# Editing an antibody Fv against a PilT-like protein

The target is a PilT-like protein from Methylococcaceae, possibly one domain of it: MTKQVVLDASAVLAYLQDETGHEKVHEVLVEGRGILSTVNAAEVVGKLLEAGLAELSVKSVMDNLELQIEPFDDKQAWETGKLRLSTREIGLSLGDRACLTLAYLKKLPVITADKHWDKLATGVKVIQLR

The starting binder is an antibody Fv: VH: QVQLQQSDAELVKPGASVKISCKASGYYSTLRFRHWAKQKPEQGLEWIGYIIFLIGDAKYNEKFKGKATLTADKSSSTAYMQLNSLTSEDSAVYFCKRGATEHWGQGTTLTVSS VL: DIQMTQSPASLSVSVGETVTITCRASENIKNKLAWYQQKQGKSPQLLVYAADRLFDGVPSRFSGSGSGTQYSLKINSLQSEDFGSYYCQHYYLFIFTFGGGTRLEIK

In silico complex, binder last:
């Protein structure tokens, strides 16, 4: 049984769109190893609604992903705030920093579809979709 | 490897309906979007819409609302597109595809002729 | 809907030349752009995804670039097997729009 993996919103959306490289996310999900911060869950829900899916359809999609949803708490808020300075030039959003914080605190790798994450020097293992 | 096999070419009369199938073979996840596109001879591609296979929800390009109906049969890994009230303007090759970029079906040629 | 404007519509060139095809999106598509080659009678074949990522098995003479609303496909040292039609496609927010296509003919 392999380690759990944290997903950022871009990885989840790439999986849902069947984008090239999505197989890495698929493997994680079918083995029940995927973790998603509530912050990134909000991003995914928001993108699906913006794309025009009905709210009930979005709920069904999220439920069928079978991800472990991790609440964003005050310890995470502190650590996420500290990342602002070290990630400023890369342009990571609050959601990106929340995802990194979760992976950092749990000592887990993260999967992303955003190549800007290749510029990180945070000690978190980043797995690119492609 | 996933492959998409579409039903054979169709020759139909104006006013009829046709149902084109698109079956996935190999390993397949049913949470995915199945897209359809139209290509008239010597012309570009037009997106028709998608269906979310596991859920059965479909979204259509405005131009194809009322013309196309998308459905899915999870047990056979097959998506369907029904085209109604056919005219010569519906004569085209129709493609299904899985997801945003990679997997295209081989195309189904529809000829509408009196 | 996001409109894709592809140019040129056709191009007649010699083997060995360098070709650039462009697509402009009416809105920012966040690099969710693919390029396809289509031979007559065949399905489109993926060349580039995510604006600049070369699909596995595609010759390195193909490259994609761009961001925001402006994207390009470049073919260096054109070969005889490269003629056919080329299309861009955005896939931003689960909706597709294709560019009008570029017919590439060997002079």
């Amino acid at each position: 049984m392999t380690k759990q993996v944290v997903l950022d919103a871009s990885a989840v959306l790439a999986y849902l769109q069947d984008e090239t490289g999505h197989e890495k996310v698929h493997e994680v999900l079918v083995e029940g190893r995927g973790i998603l911060s509530t912050v990134n869950a909000a991003e995914v829900v928001g993108k699906l609604l913006e794309a025009g899916l009905a709210e009930l359809s979005v709920k069904s999609v999220m439920d069928n992903l079978e991800l472990q949803i991790e609440p964003f708490d005050d310890k995470q808020a502190w650590e996420t705030g500290k990342l602002r300075l070290s990630t400023r030039e890369i342009g990571l959003s609050l959601g990106d920093r929340a995802c990194l914080t979760l992976a950092y605190l749990k000592k887990l790798p993260v999967i992303t579809a955003d190549k800007h994450w290749d510029k990180l020097a945070t000690g978190v293992k980043v797995i690119q979709l492609r | 490897q996933v492959q998409l096999q579409q039903s054979d070419a169709e020759l139909v009369k104006p006013g009829a309906s046709v149902k084109i199938s698109c079956k996935a073979s190999g390993y397949y996840s049913t949470l995915r979007f199945r897209h359809w596109a139209k290509q008239k001879p010597e012309q570009g591609l037009e997106w028709i819409g998608y269906i979310i296979f596991l859920i059965g929800d479909a979204k259509y390009n405005e131009k194809f609302k009322g013309k196309a109906t998308l459905t899915a049969d999870k047990s056979s890994s097959t998506a369907y597109m029904q085209l109604n009230s056919l005219t010569s303007e519906d004569s085209a090759v129709y493609f299904c595809k899985r997801g945003a970029t990679e997997h295209w079906g081989q195309g189904t040629t529809l000829t509408v002729s009196s | 809907d996001i409109q894709m404007t592809q140019s040129p519509a056709s191009l007649s060139v010699s083997v060995g030349e360098t070709v650039t095809i462009t697509c402009r999106a009416s809105e920012n598509i966040k690099n969710k752009l693919a390029w396809y080659q289509q031979k007559q009678g065949k399905s489109p074949q993926l060349l580039v995804y995510a604006a600049d990522r070369l699909f596995d098995g595609v010759p390195s003479r193909f490259s994609g670039s761009g961001s925001g609303t402006q994207y390009s496909l470049k073919i260096n040292s054109l070969q005889s097997e490269d003629f056919g039609s080329y299309y861009c496609q955005h896939y931003y927010l689960f909706i597709f729009t294709f560019g009008g296509g570029t017919r590439l003919e060997i002079k």

Every statement about binding here comes from a prediction, and the structures too are computed rather than measured. Numbering is sequential along each chain and follows no antibody scheme.

The site has a polar stretch, target Gln17 to Thr20, which includes the acidic Asp18 and Glu19 and meets CDR-H3 and the light chain. Beside it, target Leu13, Leu16, Leu48 and Ala51 form a hydrophobic patch under CDR-L3. CDR-H2 covers target Leu53 and the helix bearing Ser57, Ser60 and Val61, while CDR-H1 reaches target Tyr15 and His26. Each round edits the best design so far, called the parent sequence, and is compared with it.

## CDR-H3 and the light-chain face

In round 1, heavy-chain Gly99Tyr is predicted to destabilize the complex severely. The glycine sits in CDR-H3, just grazing target Gln17 and Asp18, and with tyrosine the antibody cannot be placed reliably. Glycine takes little room and allows unusual backbone angles, and either property may matter here.

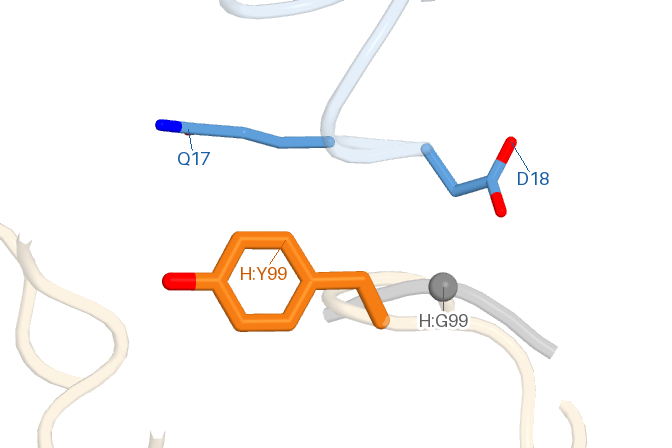
Heavy-chain Gly99Tyr, with the old residue in gray, the new one in orange, and target Gln17 and Asp18 in blue. In every panel, a dashed line is a polar contact in that particular model; the text counts only contacts that most of the models share.

Round 2, light-chain Tyr49Val + Phe94Asn, ranks far lower. In the parent sequence, framework Tyr49 rests against target Thr20 and Arg130, while Phe94 of CDR-L3 covers the hydrophobic patch and forms a backbone hydrogen bond with target Gln17. The variant yields no trustworthy binding geometry. A small polar asparagine seems a poor match for three leucines, but the loss of either ring could be responsible.

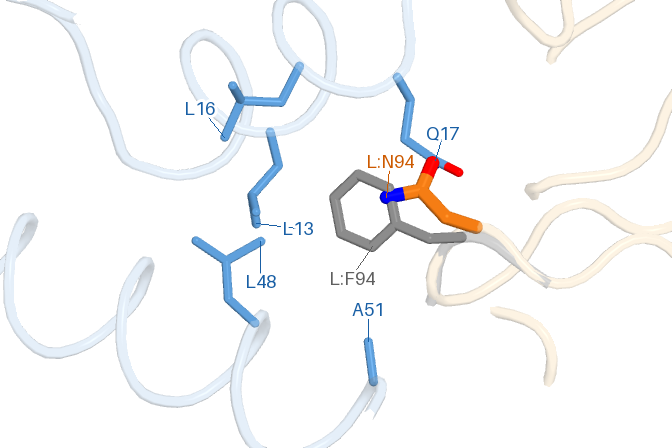
Light-chain Phe94Asn, overlaid on the earlier pose, with target Leu13, Leu16, Gln17, Leu48 and Ala51.

## The heavy-chain loops around the polar stretch

The calculation disfavors round 3, heavy-chain Ile52Glu + Thr101Gln. Ile52 in CDR-H2 lies against target Leu53, whereas glutamate only brushes target Val61. In CDR-H3, glutamine preserves threonine's hydrogen bond to target Thr20, adds one to its backbone and reaches Glu19, but heavy-chain Arg98 loses its bond to target His22. A charge beside hydrophobic residues may be costly, though the two edits cannot be separated.

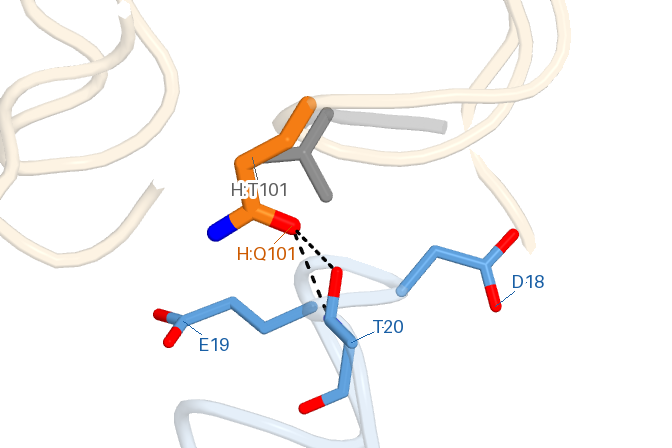
Heavy-chain Thr101Gln with target Asp18, Glu19 and Thr20.

With heavy-chain Ala100Leu in round 4, predicted affinity falls. The main-chain hydrogen bond to target Gln17 survives, but alanine's packing against that residue does not. Heavy-chain Glu102 and light-chain Phe55 also let go of target Thr20, suggesting that the larger side chain disturbs the fit of both chains.

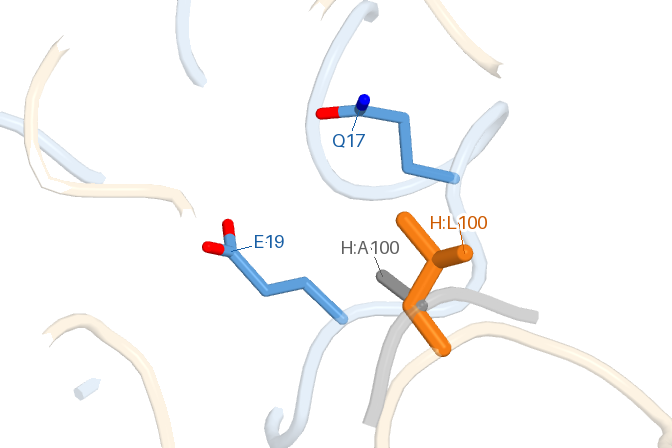
Heavy-chain Ala100Leu beside target Gln17 and Glu19.

Heavy-chain Ser29Glu, in round 5, leaves the ranking about the same and is not kept. This CDR-H1 serine only skims target Tyr15 and His26, and glutamate finds no lasting partner. Some packing on target Thr20 disappears, but so does a close approach of like charges between heavy-chain Glu102 and target Glu23.

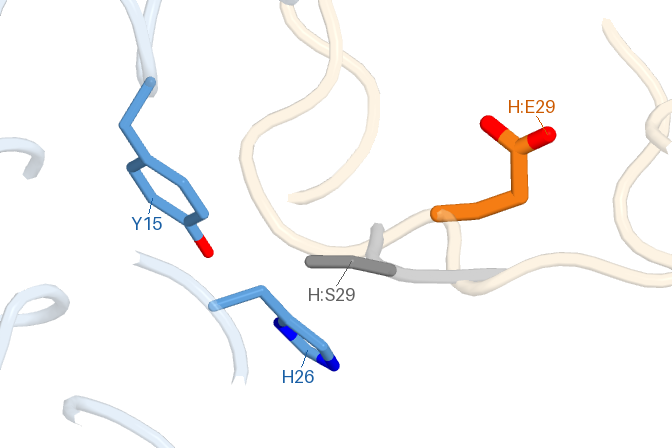
Heavy-chain Ser29Glu with target Tyr15 and His26.

Round 6, heavy-chain Gly99His + Ala100Ser, is predicted to bind far worse. The original pair lies along target Gln17 and Asp18, with alanine bonded to the Gln17 backbone, and the variant has no dependable pose. Round 1 makes the loss of glycine the likelier cause, although serine may contribute.

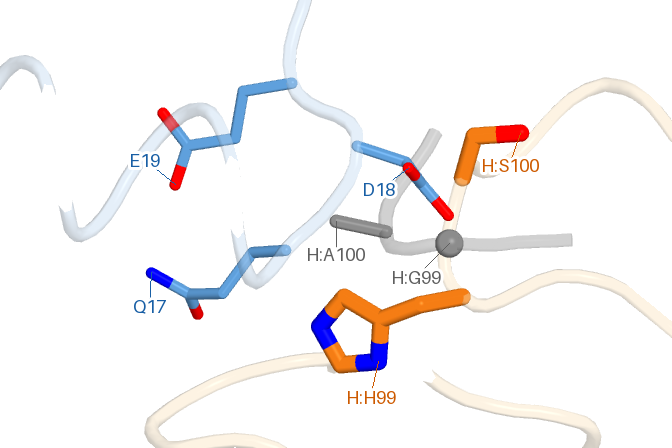
Heavy-chain Gly99His + Ala100Ser with target Gln17, Asp18 and Glu19.

## CDR-H2 and the other heavy-chain loops

In round 7, heavy-chain Ile55Thr + Asp57Glu is predicted to stabilize the complex, and the variant becomes the parent sequence. Isoleucine leans on target Ser60 and Val61, whereas threonine contacts target Ser57 and hydrogen-bonds to it. Heavy-chain Leu54 takes over the vacated surface.

Glutamate, one methylene longer than aspartate, retains the bond to target Ser57, adds one to the backbone of target Ala54, and lies against target Leu53 and Ala54. A hydroxyl and a longer acid plausibly suit this junction of loop and helix, where the target offers polar partners. Neither edit can be credited alone.

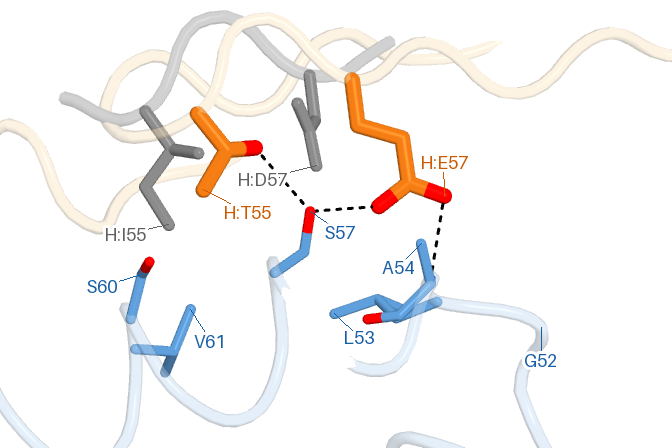
Heavy-chain Ile55Thr + Asp57Glu with target Leu53, Ala54, Ser57, Ser60 and Val61.

Heavy-chain Tyr27Arg ranks lower in round 8. In the current parent sequence, this CDR-H1 tyrosine contacts and hydrogen-bonds to both target His22 and His26. Arginine holds only His26, so the rigid ring and its hydroxyl appear better at spanning the two histidines.

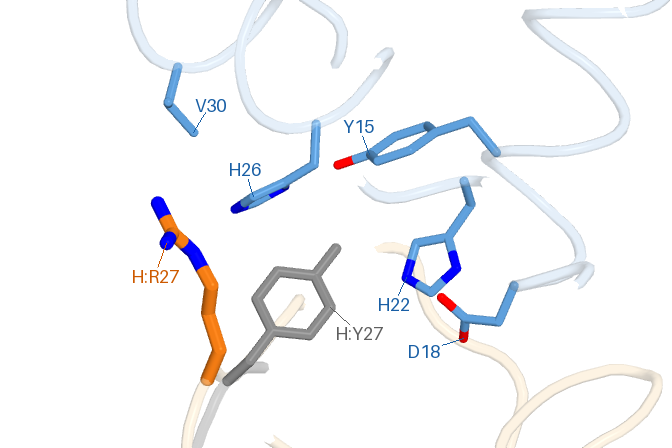
Heavy-chain Tyr27Arg with target Tyr15, Asp18, His22 and His26.

Predicted affinity falls sharply in round 9, with heavy-chain Gly99Asp. Where glycine makes only glancing contact, aspartate presses against target Asp18, bringing two negative charges together. Repulsion probably adds to the cost, but neutral tyrosine also fares badly here, so limited space or a need for glycine's backbone freedom is the broader explanation.

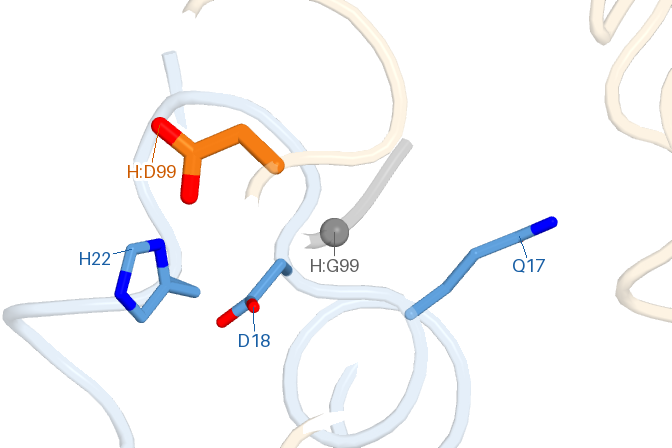
Heavy-chain Gly99Asp with target Gln17, Asp18 and His22.

Round 10, heavy-chain Ile52Leu, is favored by the calculation and carried forward. Isoleucine's direct contact with target Leu53 gives way to light touches on target Leu53, Ser57 and Val61. Meanwhile heavy-chain Tyr50 settles onto target Leu53, and light-chain Leu93 onto target Lys47. Leucine's own contacts do not explain the gain, but moving the side-chain branch may let other residues fit better.

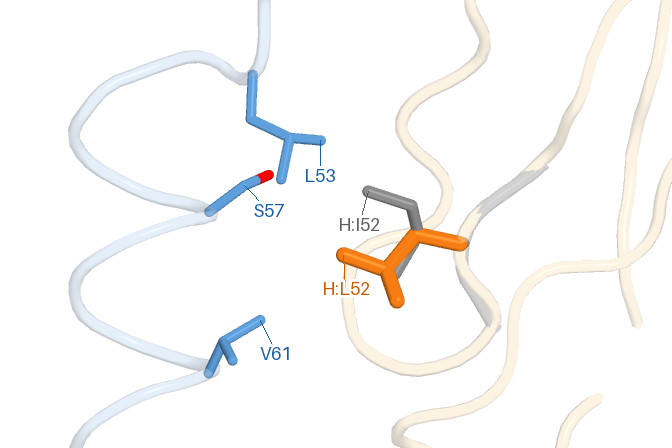
Heavy-chain Ile52Leu with target Leu53, Ser57 and Val61.

In round 11, heavy-chain Ala100Tyr + light-chain Tyr92Ala is predicted to bind worse. The new tyrosine keeps alanine's backbone bond and packing with target Gln17, while shortening light-chain Tyr92 removes a faint contact with target Lys47. Nearby, light-chain Tyr91 loses target Glu19 and light-chain Leu93 shifts from target Glu50 to Gln17. Either added bulk or lost support could be unsettling CDR-L3.

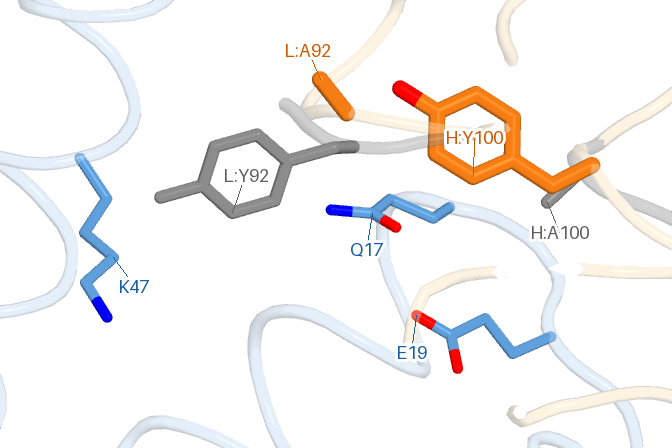
Heavy-chain Ala100Tyr + light-chain Tyr92Ala with target Gln17, Glu19 and Lys47.

Heavy-chain Leu52Trp, in round 12, is predicted to destabilize the complex. Tryptophan sits firmly against target Leu53, Ser57 and Val61, which leucine only brushes. However, heavy-chain Thr55 loses its hydrogen bond to target Ser57, and heavy-chain Glu57 its packing on target Ala54. The large ring seems to gain contact at its neighbors' expense.

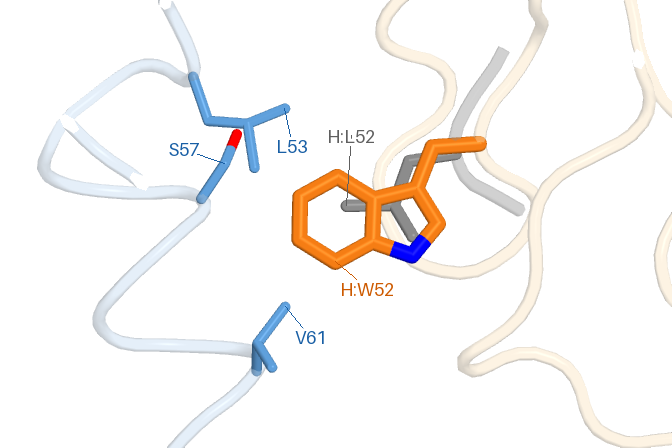
Heavy-chain Leu52Trp with target Leu53, Ser57 and Val61.

## CDR-H1 and contacts across both chains

Round 13, heavy-chain Ser29Thr, leaves predicted affinity essentially unchanged, so serine stays. Both residues merely graze target Tyr15. Together with round 5, this suggests a peripheral position that tolerates different side chains.

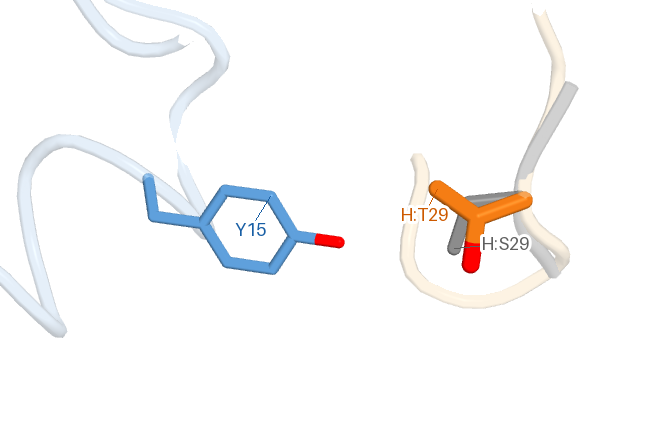
Heavy-chain Ser29Thr beside target Tyr15.

Heavy-chain Arg32Ala + light-chain Arg53Ser ranks about level with the parent sequence in round 14 and is not adopted. Alanine gives up a salt bridge to target Asp18, along with packing and a backbone hydrogen bond at target Tyr15. In CDR-L2, serine hydrogen-bonds to target Lys115, which arginine hardly reaches. Heavy-chain Tyr27 and Leu31 also gain contact with target His22 and Leu16, respectively. The gains may offset the losses, or the salt bridge may be worth less than it looks.

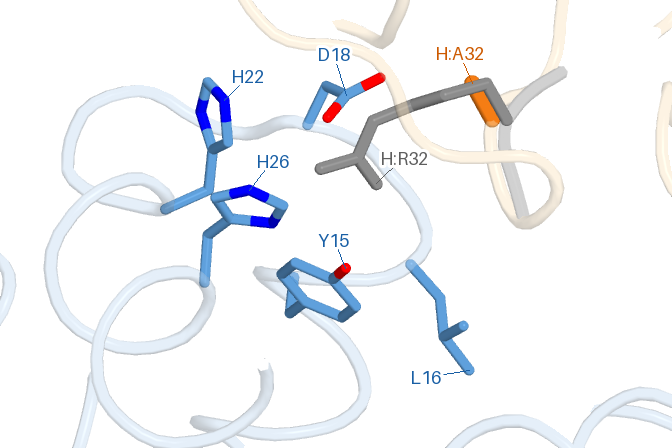
Heavy-chain Arg32Ala with target Tyr15, Leu16, Asp18 and His22.

The calculation strongly disfavors round 15, heavy-chain Glu57Val + Thr101Lys. Valine has no polar side-chain atoms, and glutamate's hydrogen bonds to target Ala54 and Ser57 vanish along with its packing. Heavy-chain Tyr50 also leaves target Leu53, and heavy-chain Thr55 loses its bond to target Ser57. Lysine trades threonine's bond to target Thr20 for a backbone bond with target Asp18 and a salt bridge with target Glu23. The broken CDR-H2 network is a plausible cause, but lysine may share the blame.

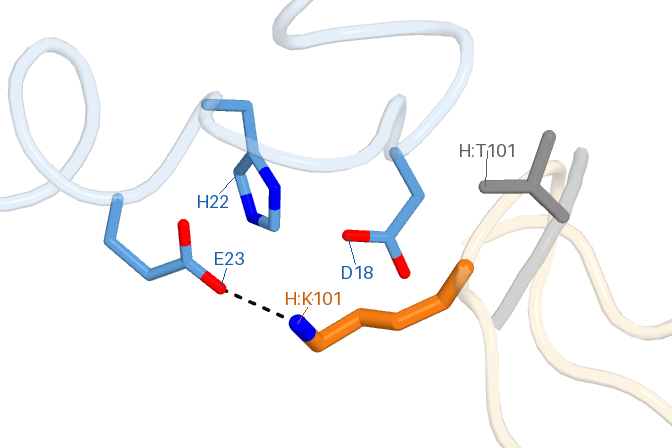
Heavy-chain Thr101Lys, with the earlier binder overlaid on the new pose, beside target Asp18, His22 and Glu23.

In round 16, heavy-chain Phe33Leu + light-chain Tyr91Gln ranks lower. Phenylalanine spans target Leu16 and Leu53, while leucine holds neither. Tyrosine lies against target Glu19 and makes a backbone hydrogen bond with target Gln17, whereas glutamine only skims Gln17. New contacts elsewhere, including a bond from light-chain Tyr92 to target Glu50, apparently fail to make up for the loss of one or both rings.

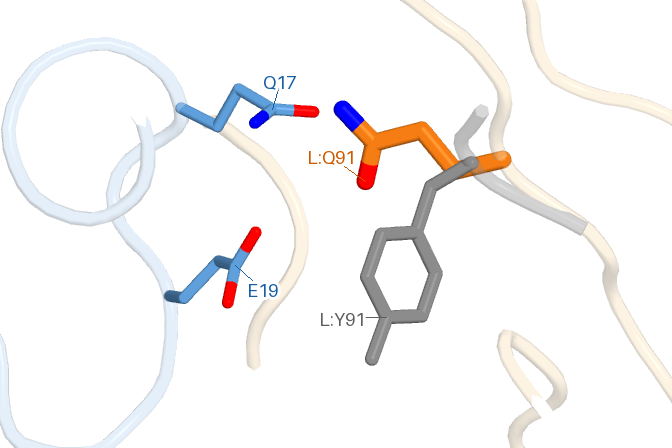
Light-chain Tyr91Gln with target Gln17 and Glu19.

## The whole interface

The best design comes from round 10 and carries heavy-chain Ile52Leu + Ile55Thr + Asp57Glu: VH: QVQLQQSDAELVKPGASVKISCKASGYYSTLRFRHWAKQKPEQGLEWIGYILFLTGEAKYNEKFKGKATLTADKSSSTAYMQLNSLTSEDSAVYFCKRGATEHWGQGTTLTVSS VL: DIQMTQSPASLSVSVGETVTITCRASENIKNKLAWYQQKQGKSPQLLVYAADRLFDGVPSRFSGSGSGTQYSLKINSLQSEDFGSYYCQHYYLFIFTFGGGTRLEIK

It is predicted to bind far better than the starting design, and its modelled interface is moderately confident.

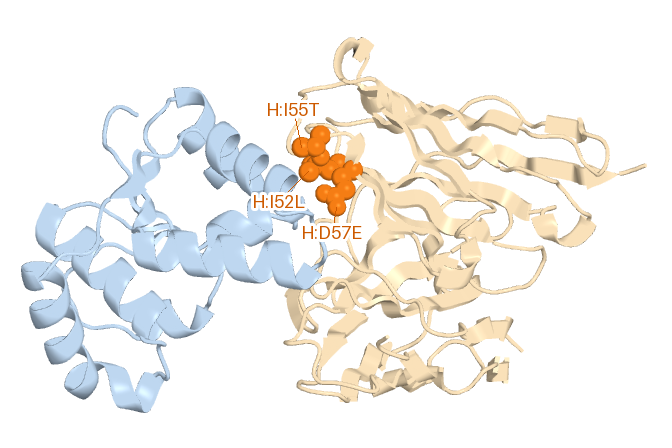
The final complex, with the target in pale blue, the binder in pale orange and the side chains changed from the start as orange spheres.

Around target Leu53 and Ser57, the predictions favor a medium-sized hydrophobic side chain beside polar ones: heavy-chain Leu52, with Thr55 and Glu57 together supplying hydrogen bonds. Along the target's polar stretch they favor a compact CDR-H3, with heavy-chain Gly99, a small Ala100 against target Gln17, and Thr101 bonded to target Thr20.

Aromatic rings carry much of the remaining modelled interface: heavy-chain Tyr27 by the target's histidines, heavy-chain Phe33 and light-chain Phe94 on its leucines, and light-chain Tyr49 and Tyr91 along the polar stretch. Of these, only Tyr27 is tested alone.

The predictions argue against replacing heavy-chain Gly99, adding bulk at heavy-chain position 100, putting tryptophan or perhaps a charge at heavy-chain position 52, and stripping away those rings. They favor new contacts that leave the neighboring hydrogen bonds and packing intact.